# Antibody replacements at the surface of AlkR

The target is AlkR, a helix-turn-helix transcriptional regulator from Actinomycetes; the sequence here may be one domain of it. Its binding site is mostly helical, with a cluster of glutamates beside aromatic side chains. The binder is an antibody Fv made of VH and VL chains. Every structure and binding outcome below is computed rather than measured.

Target: MSRRSFARHFRSATGTSPHAWLRDQRLSLAEELLETTGLSIEQIATRVGYRHAAILREQFAARRGVSPSAYRRTFRRA

Starting design: VH: EVQLVQSGAEVKKPGESLKISCKGSGYTFTNYNIGWVRQMPGKGLEWMGFIRTYIGSTNYAPSFQGQVTISADKSISTAYLQWSSLKASDTAMYYCARLTISRERRVYDSWGQGTLVTVSS VL: DIQMTQSPSSLSASVGDRVTITCRASQSIDSYLAWYQQKPGKAPKLLIYAASSLQSGVPSRFSGSGSGTDFTLTISSLQPEDFATYYCQQLLGYPKTFGQGTKVEIK

Backbone model:
């Protein structure tokens, strides 16, 4: 299957590009880890597939409108 | 005390749009996520999806992706479930529930009273 | 998707009986499993979280056990108010799937 054919089938099935889908999956996992763990931002970045915490901070701020640390602070610990 | 109060029962025709609501009180709304659960008449509970109320990101179960829209207005502590075009098969009870997630506790610990949606010709 | 299978689908028991309901996950969910009770016309009520932890205000006759893929809800001495349908839910992955439910009838 060619890249072009794959991308077309992927968009038809999911409504988004493979690249945008992967980015959203990484951010969704990061959001869950921010909510459920005490891992550092760097540990989360590595866990979800970013090389550096700075990349996670950039992507999270761009797509979510707040920093990862600010998001974490809004949650009450159980 | 924590409460989730849902909008009232709806009787609709196929093809009509609908937006039902779930208002949280007794807690800081943006500190918790809101999930939606369908229960068809005589059937079990089906997880539809949820919204992260602070940032607005959503996850849907595959069978509901593209079929409904989950949203929230955090300025009024309210989550929404919305159809653009109802079908008779959308007839069901719809619950909202508050999701608590931490290392030790992942659970829907507070539930709305339910909104009955009836879709018939 | 992680599928949750409950057994049995329904059961009849007498007041005072010990009742056991099982829930099996299609893959390991560690201990991210909740049990809910639902009475007719009412919203579900949380009983057990983290597979075995009793929610505040829930009678001690309810208990949960298990980890990985196999989980059990036990009612040690069934009471008339325990007539309900019981659901498990996994909370590890997306979607956060429920079991199909177990209806407990008092006979």
């Amino acid at each position: 299957m060619s890249r072009r054919s794959f991308a077309r089938h992927f968009r038809s099935a999911t409504g988004t590009s493979p690249h945008a889908w992967l980015r959203d999956q990484r951010l969704s996992l990061a959001e869950e880890l921010l909510e459920t763990t005490g891992l550092s931002i760097e540990q989360i970045a590595t866990r979800v597939g970013y090389r550096h915490a700075a990349i996670l901070r950039e992507q999270f701020a761009a797509r979510r409108g707040v920093s990862p640390s600010a998001y974490r602070r809004t949650f009450r610990r159980a | 005390e924590v409460q989730l109060v849902q909008s009232g029962a709806e009787v609709k025709k196929p093809g009509e749009s609908l937006k039902i609501s779930c208002k949280g009180s007794g807690y800081t709304f943006t500190n918790y996520n809101i999930g939606w659960v369908r229960q068809m008449p005589g059937k079990g509970l089906e997880w539809m999806g949820f919204i992260r109320t602070y940032i607005g990101s959503t996850n849907y179960a595959p069978s509901f992706q593209g079929q409904v829209t989950i949203s929230a207005d955090k300025s009024i502590s309210t989550a929404y479930l919305q159809w653009s075009s109802l079908k008779a098969s959308d007839t069901a009870m719809y619950y909202c529930a508050r999701l608590t997630i931490s290392r030790e506790r992942r659970v829907y610990d507070s539930w709305g009273q339910g909104t009955l949606v009836t879709v018939s010709s | 998707d992680i599928q949750m299978t409950q057994s049995p689908s329904s059961l009849s028991a007498s007041v005072g009986d010990r009742v056991t309901i099982t829930c099996r996950a299609s893959q390991s969910i560690d201990s991210y499993l909740a049990w809910y009770q639902q009475k007719p016309g009412k919203a579900p009520k949380l009983l057990i979280y983290a597979a075995s932890s009793l929610q505040s205000g829930v009678p001690s006759r309810f208990s949960g056990s298990g980890s990985g893929t196999d989980f059990t809800l036990t009612i040690s001495s069934l009471q008339p108010e325990d007539f309900a349908t019981y659901y498990c839910q996994q909370l590890l992955g997306y979607p956060k799937t429920f079991g199909q439910g177990t209806k407990v009838e008092i006979k």

Numbering is sequential along each chain. At the start, VH R52 forms salt bridges with target E31 and E35, and VH R106 with target E32. VH N33 and S57 hydrogen-bond to target E35 and E31, respectively. VH Y54 and I55 lie against target Y71, VH I101 against target T36, and VL Y94 against target E32. Each mutant is built on the running best, initially this design.

## 1. VH N33H/I101V

Problem: What happens to binding in the VH N33H/I101V mutant?

Solution: It is predicted to go up. VH H33 keeps the hydrogen bond to target E35 and adds packing against E35 and F75, as suits a polar ring. The shorter VH V101 leaves target T36 for F75. Elsewhere, VH R52 gains a salt bridge to target E32, VH R106 gains one to target E35, and VH R103 meets target T36. Either replacement could be responsible, and both are carried forward.

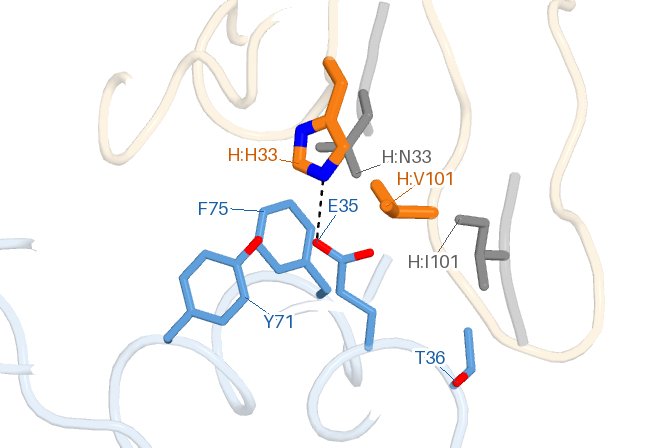
VH N33H/I101V, with old side chains gray, new ones orange, and target E35, T36, Y71 and F75 blue. Each close-up shows one of several predicted models, with close polar atoms joined by dashes; some don't hold up in repeat predictions, and the text doesn't count them.

## 2. VH R52T/Y54D

Problem: Indicate whether VH R52T/Y54D raises, lowers, or preserves binding.

Solution: It lowers predicted binding sharply and is discarded. VH R52 had paired with target E31, E32 and E35, while VH Y54 rested on target V66, Y71 and T74. The mutant cannot be placed reliably, so its contacts are unknown. Removing a positive charge and adding a negative one plausibly suits this acidic site poorly.

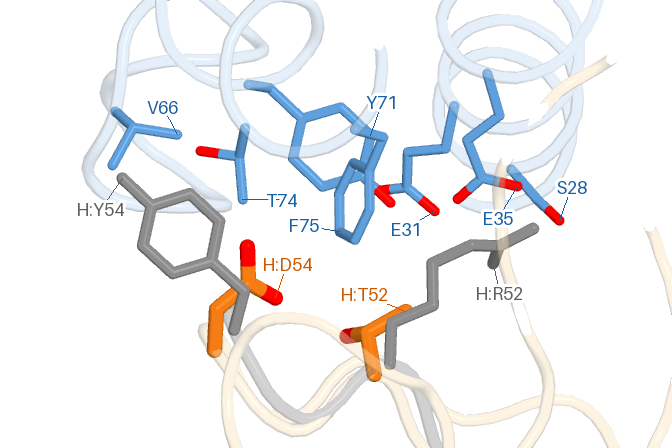
VH R52T/Y54D laid onto the earlier design's pose, with target E31, E35, V66, Y71 and T74.

## 3. VH S57R

Problem: Claim: VH S57R and the running best bind about equally. True or false?

Solution: False; the mutant is predicted to bind worse. VH S57 hydrogen-bonds to target E31. Arginine makes a salt bridge there but brings its charge close to target R64, and VH R106 loses its bridge to target E35. Repulsion and bulk may outweigh the new attraction. Serine stays.

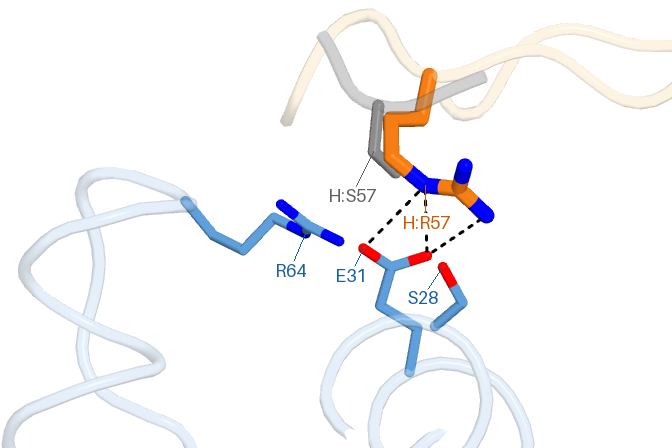
VH S57R with target S28, E31 and R64.

## 4. VH Y54K/I55T

Problem: Relative to the running best, is VH Y54K/I55T a tighter or a looser binder?

Solution: Tighter, by prediction. VH T55 retains isoleucine's packing against target E31, R64 and Y71 and adds a hydrogen bond to E31. VH K54 keeps only target Y71 of tyrosine's partners. The VH N59 hydrogen bond to target S28 and the VL K96 salt bridge to target E32 drop out. A hydroxyl beside a glutamate, together with extra positive charge, may more than repay these losses. Both replacements join the running best.

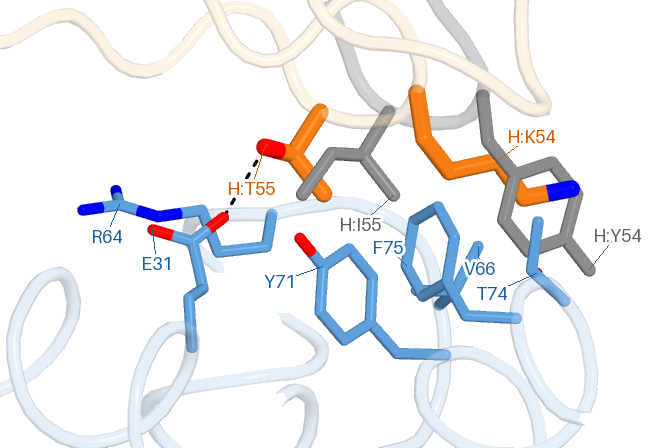
VH Y54K/I55T with target E31, R64, V66, Y71 and T74.

## 5. VH S102F

Problem: Would VH S102F hurt how this binder sticks to the target?

Solution: No, no real effect is expected. VH S102 only grazes target E35, F75 and A78, whereas phenylalanine settles against target F75, R76 and A78. Packing at the end of the target chain may be worth little. The replacement is not kept.

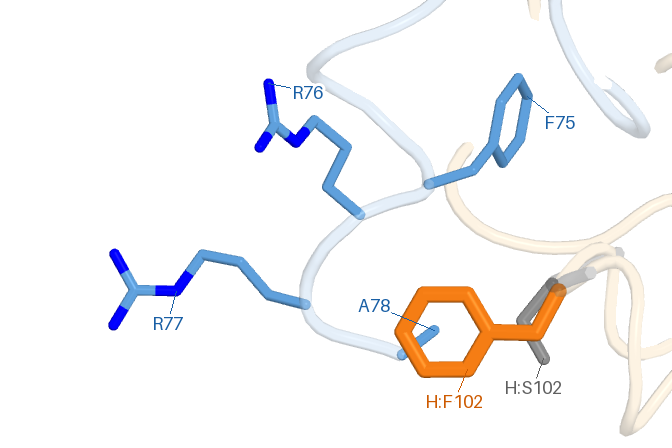
VH S102F with target F75, R76, R77 and A78.

## 6. VH S57T

Problem: Does VH S57T compromise recognition of the target?

Solution: Yes, predicted recognition suffers. Threonine keeps serine's hydrogen bond to target E31 and adds packing against E31 and R64, so the contacts show no obvious fault. Since arginine also loses ground here, the position may have little room to spare. Serine stays again.

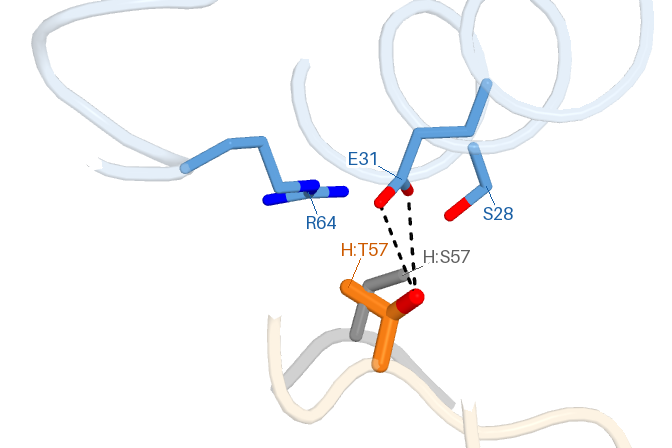
VH S57T with target S28, E31 and R64.

## 7. VH S102P

Problem: What happens to binding in the VH S102P mutant?

Solution: It is expected to rise. Like serine, proline merely brushes target E35 and F75, so direct contacts do not explain the gain. Proline restricts the backbone as serine and phenylalanine cannot, and may steady the CDR-H3 loop carrying VH V101 and R106. This mutant becomes the running best.

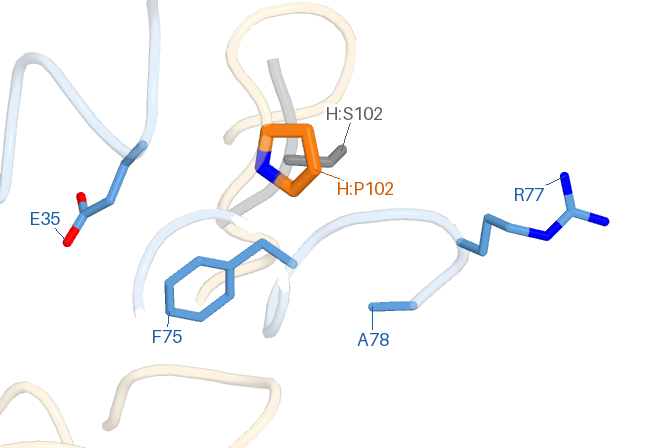
VH S102P with target E35, F75, R77 and A78.

## 8. VH V101F/R106K

Problem: Indicate whether VH V101F/R106K raises, lowers, or preserves binding.

Solution: It greatly lowers modelled binding. VH F101 still meets target F75 but loses valine's packing against target E35. VH K106 retains the salt bridges to target E32 and E35 but loses arginine's contact with target T36. Charge is conserved, which suggests a problem of shape at either position or both. Neither replacement is kept.

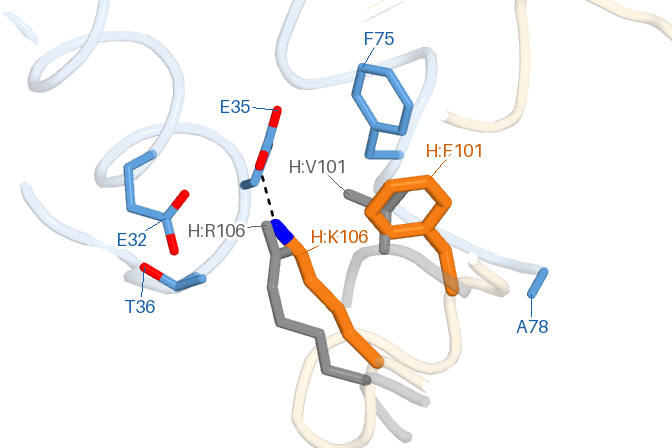
VH V101F/R106K with target E32, E35, T36 and F75.

## 9. VH N31L/VL Y94P

Problem: Claim: VH N31L/VL Y94P and the running best bind about equally. True or false?

Solution: True, according to the prediction. VH N31 skims target T74 and F75, while leucine sits against T74. VL P94 keeps tyrosine's packing against target E32 but not its hydrogen bond. The effects could be small or could cancel. The running best is unchanged.

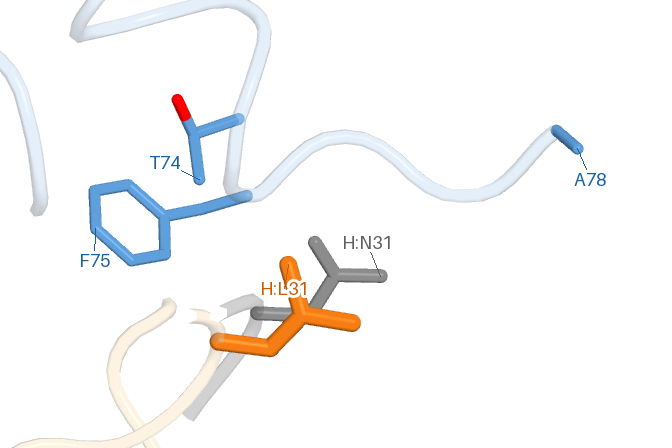
VH N31L with target T74, F75 and A78.

## 10. VL Y94P

Problem: Relative to the running best, is VL Y94P alone a tighter or a looser binder?

Solution: Neither; computed affinity is about the same. The hydrogen bond to target E32 again disappears while packing remains. VL Y32 now lies against target T36 and hydrogen-bonds to its backbone. The lost bond seems dispensable or compensated, but proline is not adopted.

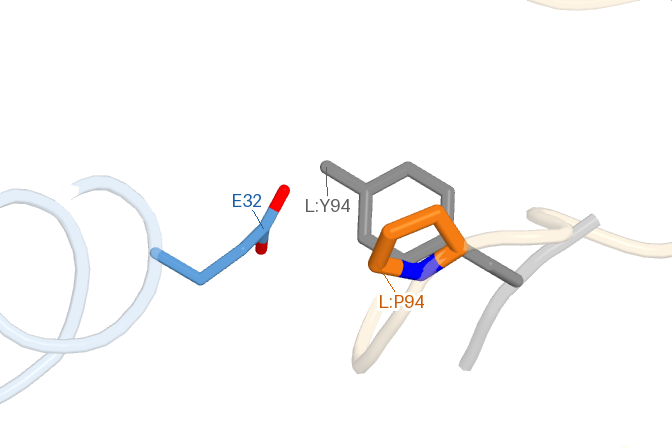
VL Y94P with target E32.

## 11. VH H33F/K54R

Problem: Would VH H33F/K54R hurt how this binder sticks to the target?

Solution: Yes, it is predicted to hurt badly. VH F33 touches target E35 and F75 as histidine does, but cannot hydrogen-bond to E35. VH K54 rests on target Y71 and T74 in the running best; arginine keeps Y71 and hydrogen-bonds to T74. Covering a carboxylate with a nonpolar ring is a plausible cost, though the replacements are not separated. Both are dropped.

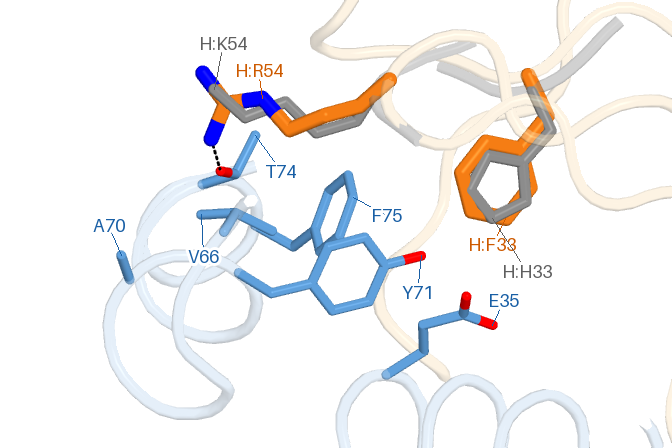
VH H33F/K54R with target E35, Y71, T74 and F75.

## 12. VH N31L/VL Y32I

Problem: Does VH N31L/VL Y32I compromise recognition of the target?

Solution: No, modelled recognition is essentially unaffected. VH L31 again firms up a glancing contact with target T74, and neither residue at VL position 32 engages the target consistently. VH R103 gains a hydrogen bond to the target T36 backbone, while VL Y94 loses packing against target E32. Both replaced positions appear peripheral, and the running best stands.

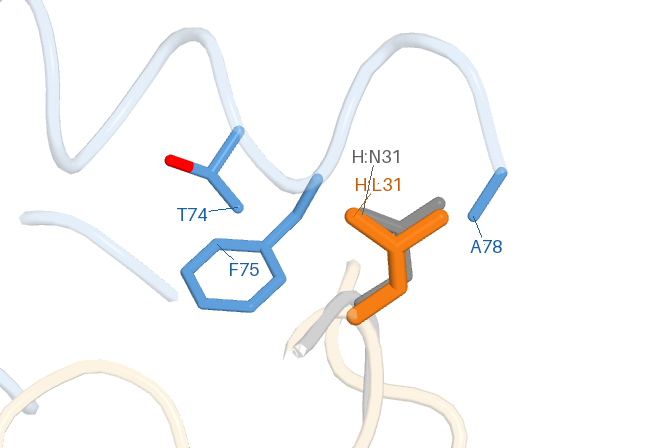
VH N31L with target T74, F75 and A78.

## 13. VH K54R/R106S

Problem: What happens to binding in the VH K54R/R106S mutant?

Solution: It is predicted to go down. VH S106 gives up arginine's salt bridges to target E32 and E35 and its packing against T36. VH R54 again trades packing for a hydrogen bond at target T74, and VH T55 gains packing against target E31. The lost bridges are a likely cause, although VH K54R also appears in mutant 11 and may contribute. Neither replacement is retained.

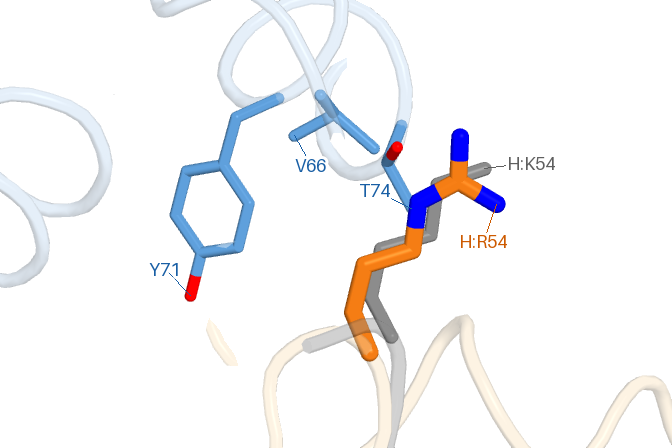
VH K54R with target V66, Y71 and T74.

## 14. VH R52S/R106K

Problem: Indicate whether VH R52S/R106K raises, lowers, or preserves binding.

Solution: It lowers computed binding steeply and is set aside. Between them, the original arginines engage target E31, E32, E35 and T36. No dependable arrangement emerges for the mutant. Serine lacks the reach and charge to span the glutamates, but the lysine may share the blame.

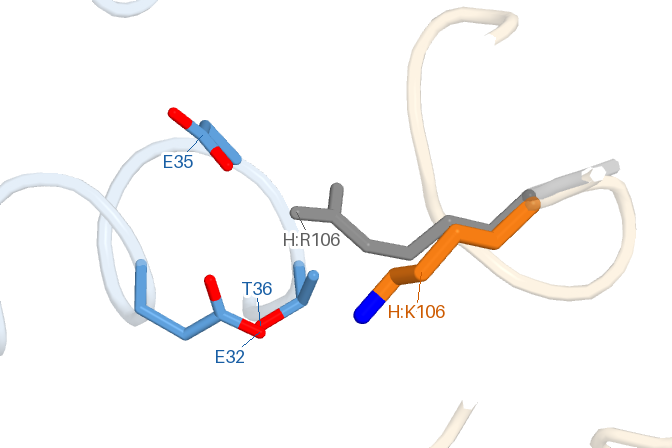
VH R106K laid onto the earlier design's pose, with target E32, E35 and T36.

## 15. VH R52Y

Problem: Claim: VH R52Y and the running best bind about equally. True or false?

Solution: False; the mutant is expected to bind far worse. Neutral tyrosine cannot reproduce arginine's salt bridges to target E31, E32 and E35, and the binder's placement again becomes uncertain. This lone replacement isolates VH R52, suggesting that its charged tip anchors the interface. Arginine stays.

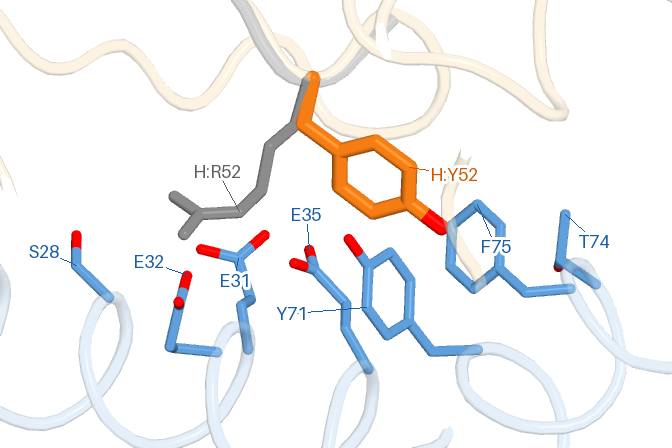
VH R52Y laid onto the earlier design's pose, with target E31, E32, E35 and Y71.

## 16. VH S57Y/VL Y94N

Problem: Relative to the running best, is VH S57Y/VL Y94N a tighter or a looser binder?

Solution: Much looser, by prediction. VH Y57 loses serine's hydrogen bond to target E31, bonding instead to target S28 and lying against D24, S28 and R64. VL N94 lets go of target E32. VH R52 gains a hydrogen bond to the target S28 backbone, while VH R106 leaves target T36. This fits a size limit at VH position 57, though the VL replacement may matter too. Both are discarded.

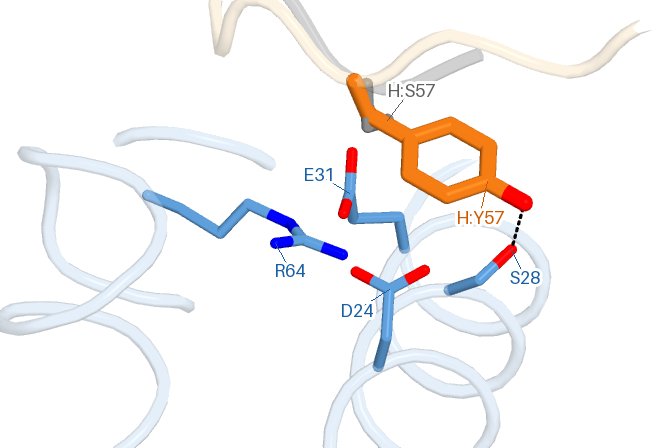
VH S57Y with target D24, S28, E31 and R64.

## 17. VH T30K/R106W

Problem: Would VH T30K/R106W hurt how this binder sticks to the target?

Solution: Yes, a large loss is predicted. VH W106 still meets target T36 but forfeits the salt bridges to E32 and E35. VH position 30 scarcely reaches target T74 before or after, and VH K54 gains a hydrogen bond to that residue. Lost charge pairing is the likelier explanation, though it is not isolated. The running best stands.

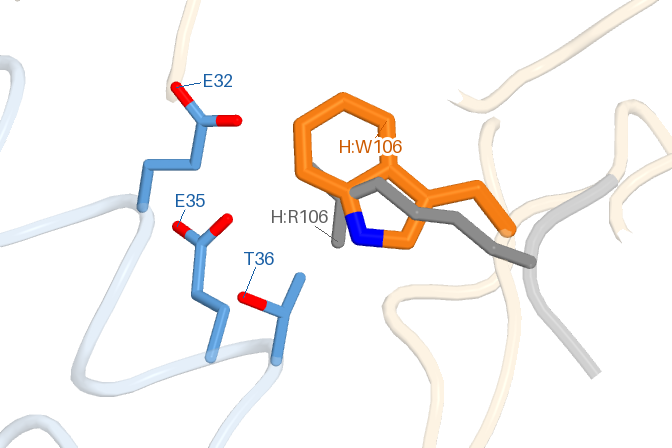
VH R106W with target E32, E35 and T36.

## 18. VH R105M

Problem: Does VH R105M compromise recognition of the target?

Solution: No, predicted recognition is about the same. Neither arginine nor methionine makes lasting contact with the target here, suggesting that positive charge counts mainly where it meets a partner. The replacement is not carried forward.

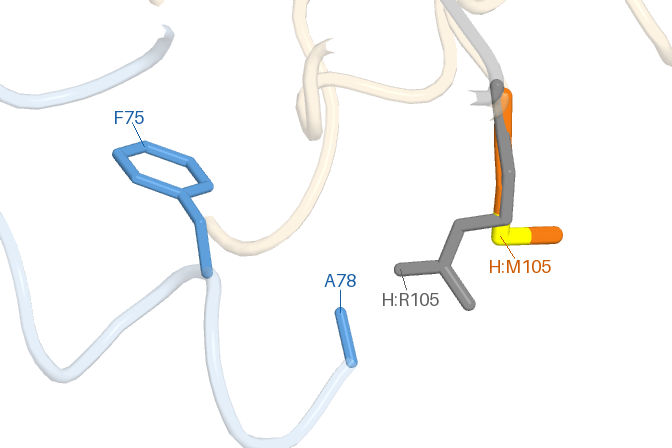
VH R105M with target F75 and A78.

## What AlkR wants from a binder

The overall best is mutant 7, which carries VH N33H/Y54K/I55T/I101V/S102P. It is predicted to bind far better than the start, with a confidently modelled interface.

Final design: VH: EVQLVQSGAEVKKPGESLKISCKGSGYTFTNYHIGWVRQMPGKGLEWMGFIRTKTGSTNYAPSFQGQVTISADKSISTAYLQWSSLKASDTAMYYCARLTVPRERRVYDSWGQGTLVTVSS VL: DIQMTQSPSSLSASVGDRVTITCRASQSIDSYLAWYQQKPGKAPKLLIYAASSLQSGVPSRFSGSGSGTDFTLTISSLQPEDFATYYCQQLLGYPKTFGQGTKVEIK

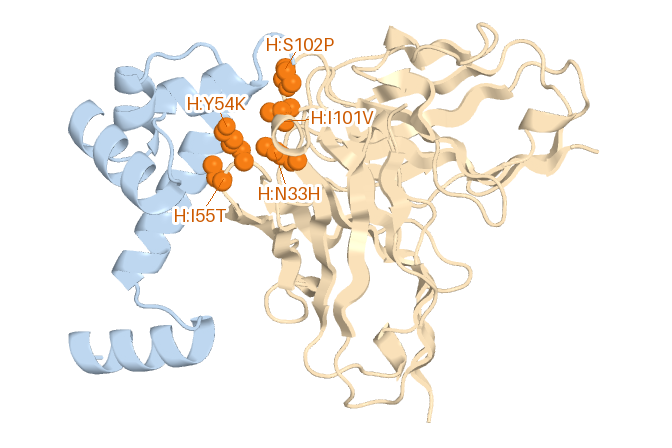
The final complex, with the target pale blue, the binder pale orange, and side chains that differ from the start as orange spheres.

The predictions favor long, positive side chains facing target E31, E32 and E35. Arginine at VH 52 has the clearest support; the case for arginine at VH 106 rests on paired replacements. VL K96 also bridges to target E32 in the final model.

Around these charges, they favor compact hydrogen-bonding residues: VH H33 at target E35 and F75, and VH T55 and S57 at target E31. VH K54 against target Y71 and VH V101 against target F75 belong to favorable pairs, while proline at VH 102 helps on its own, perhaps through loop shape. VH 31 and 105 and VL 32 tolerate the replacements tried, and VL 94 tolerates proline.

The predictions argue against removing VH R52 or enlarging VH S57. More tentatively, they disfavor replacing VH R106, or placing a nonpolar ring at VH 33, an acid at VH 54 or a bulky ring at VH 101.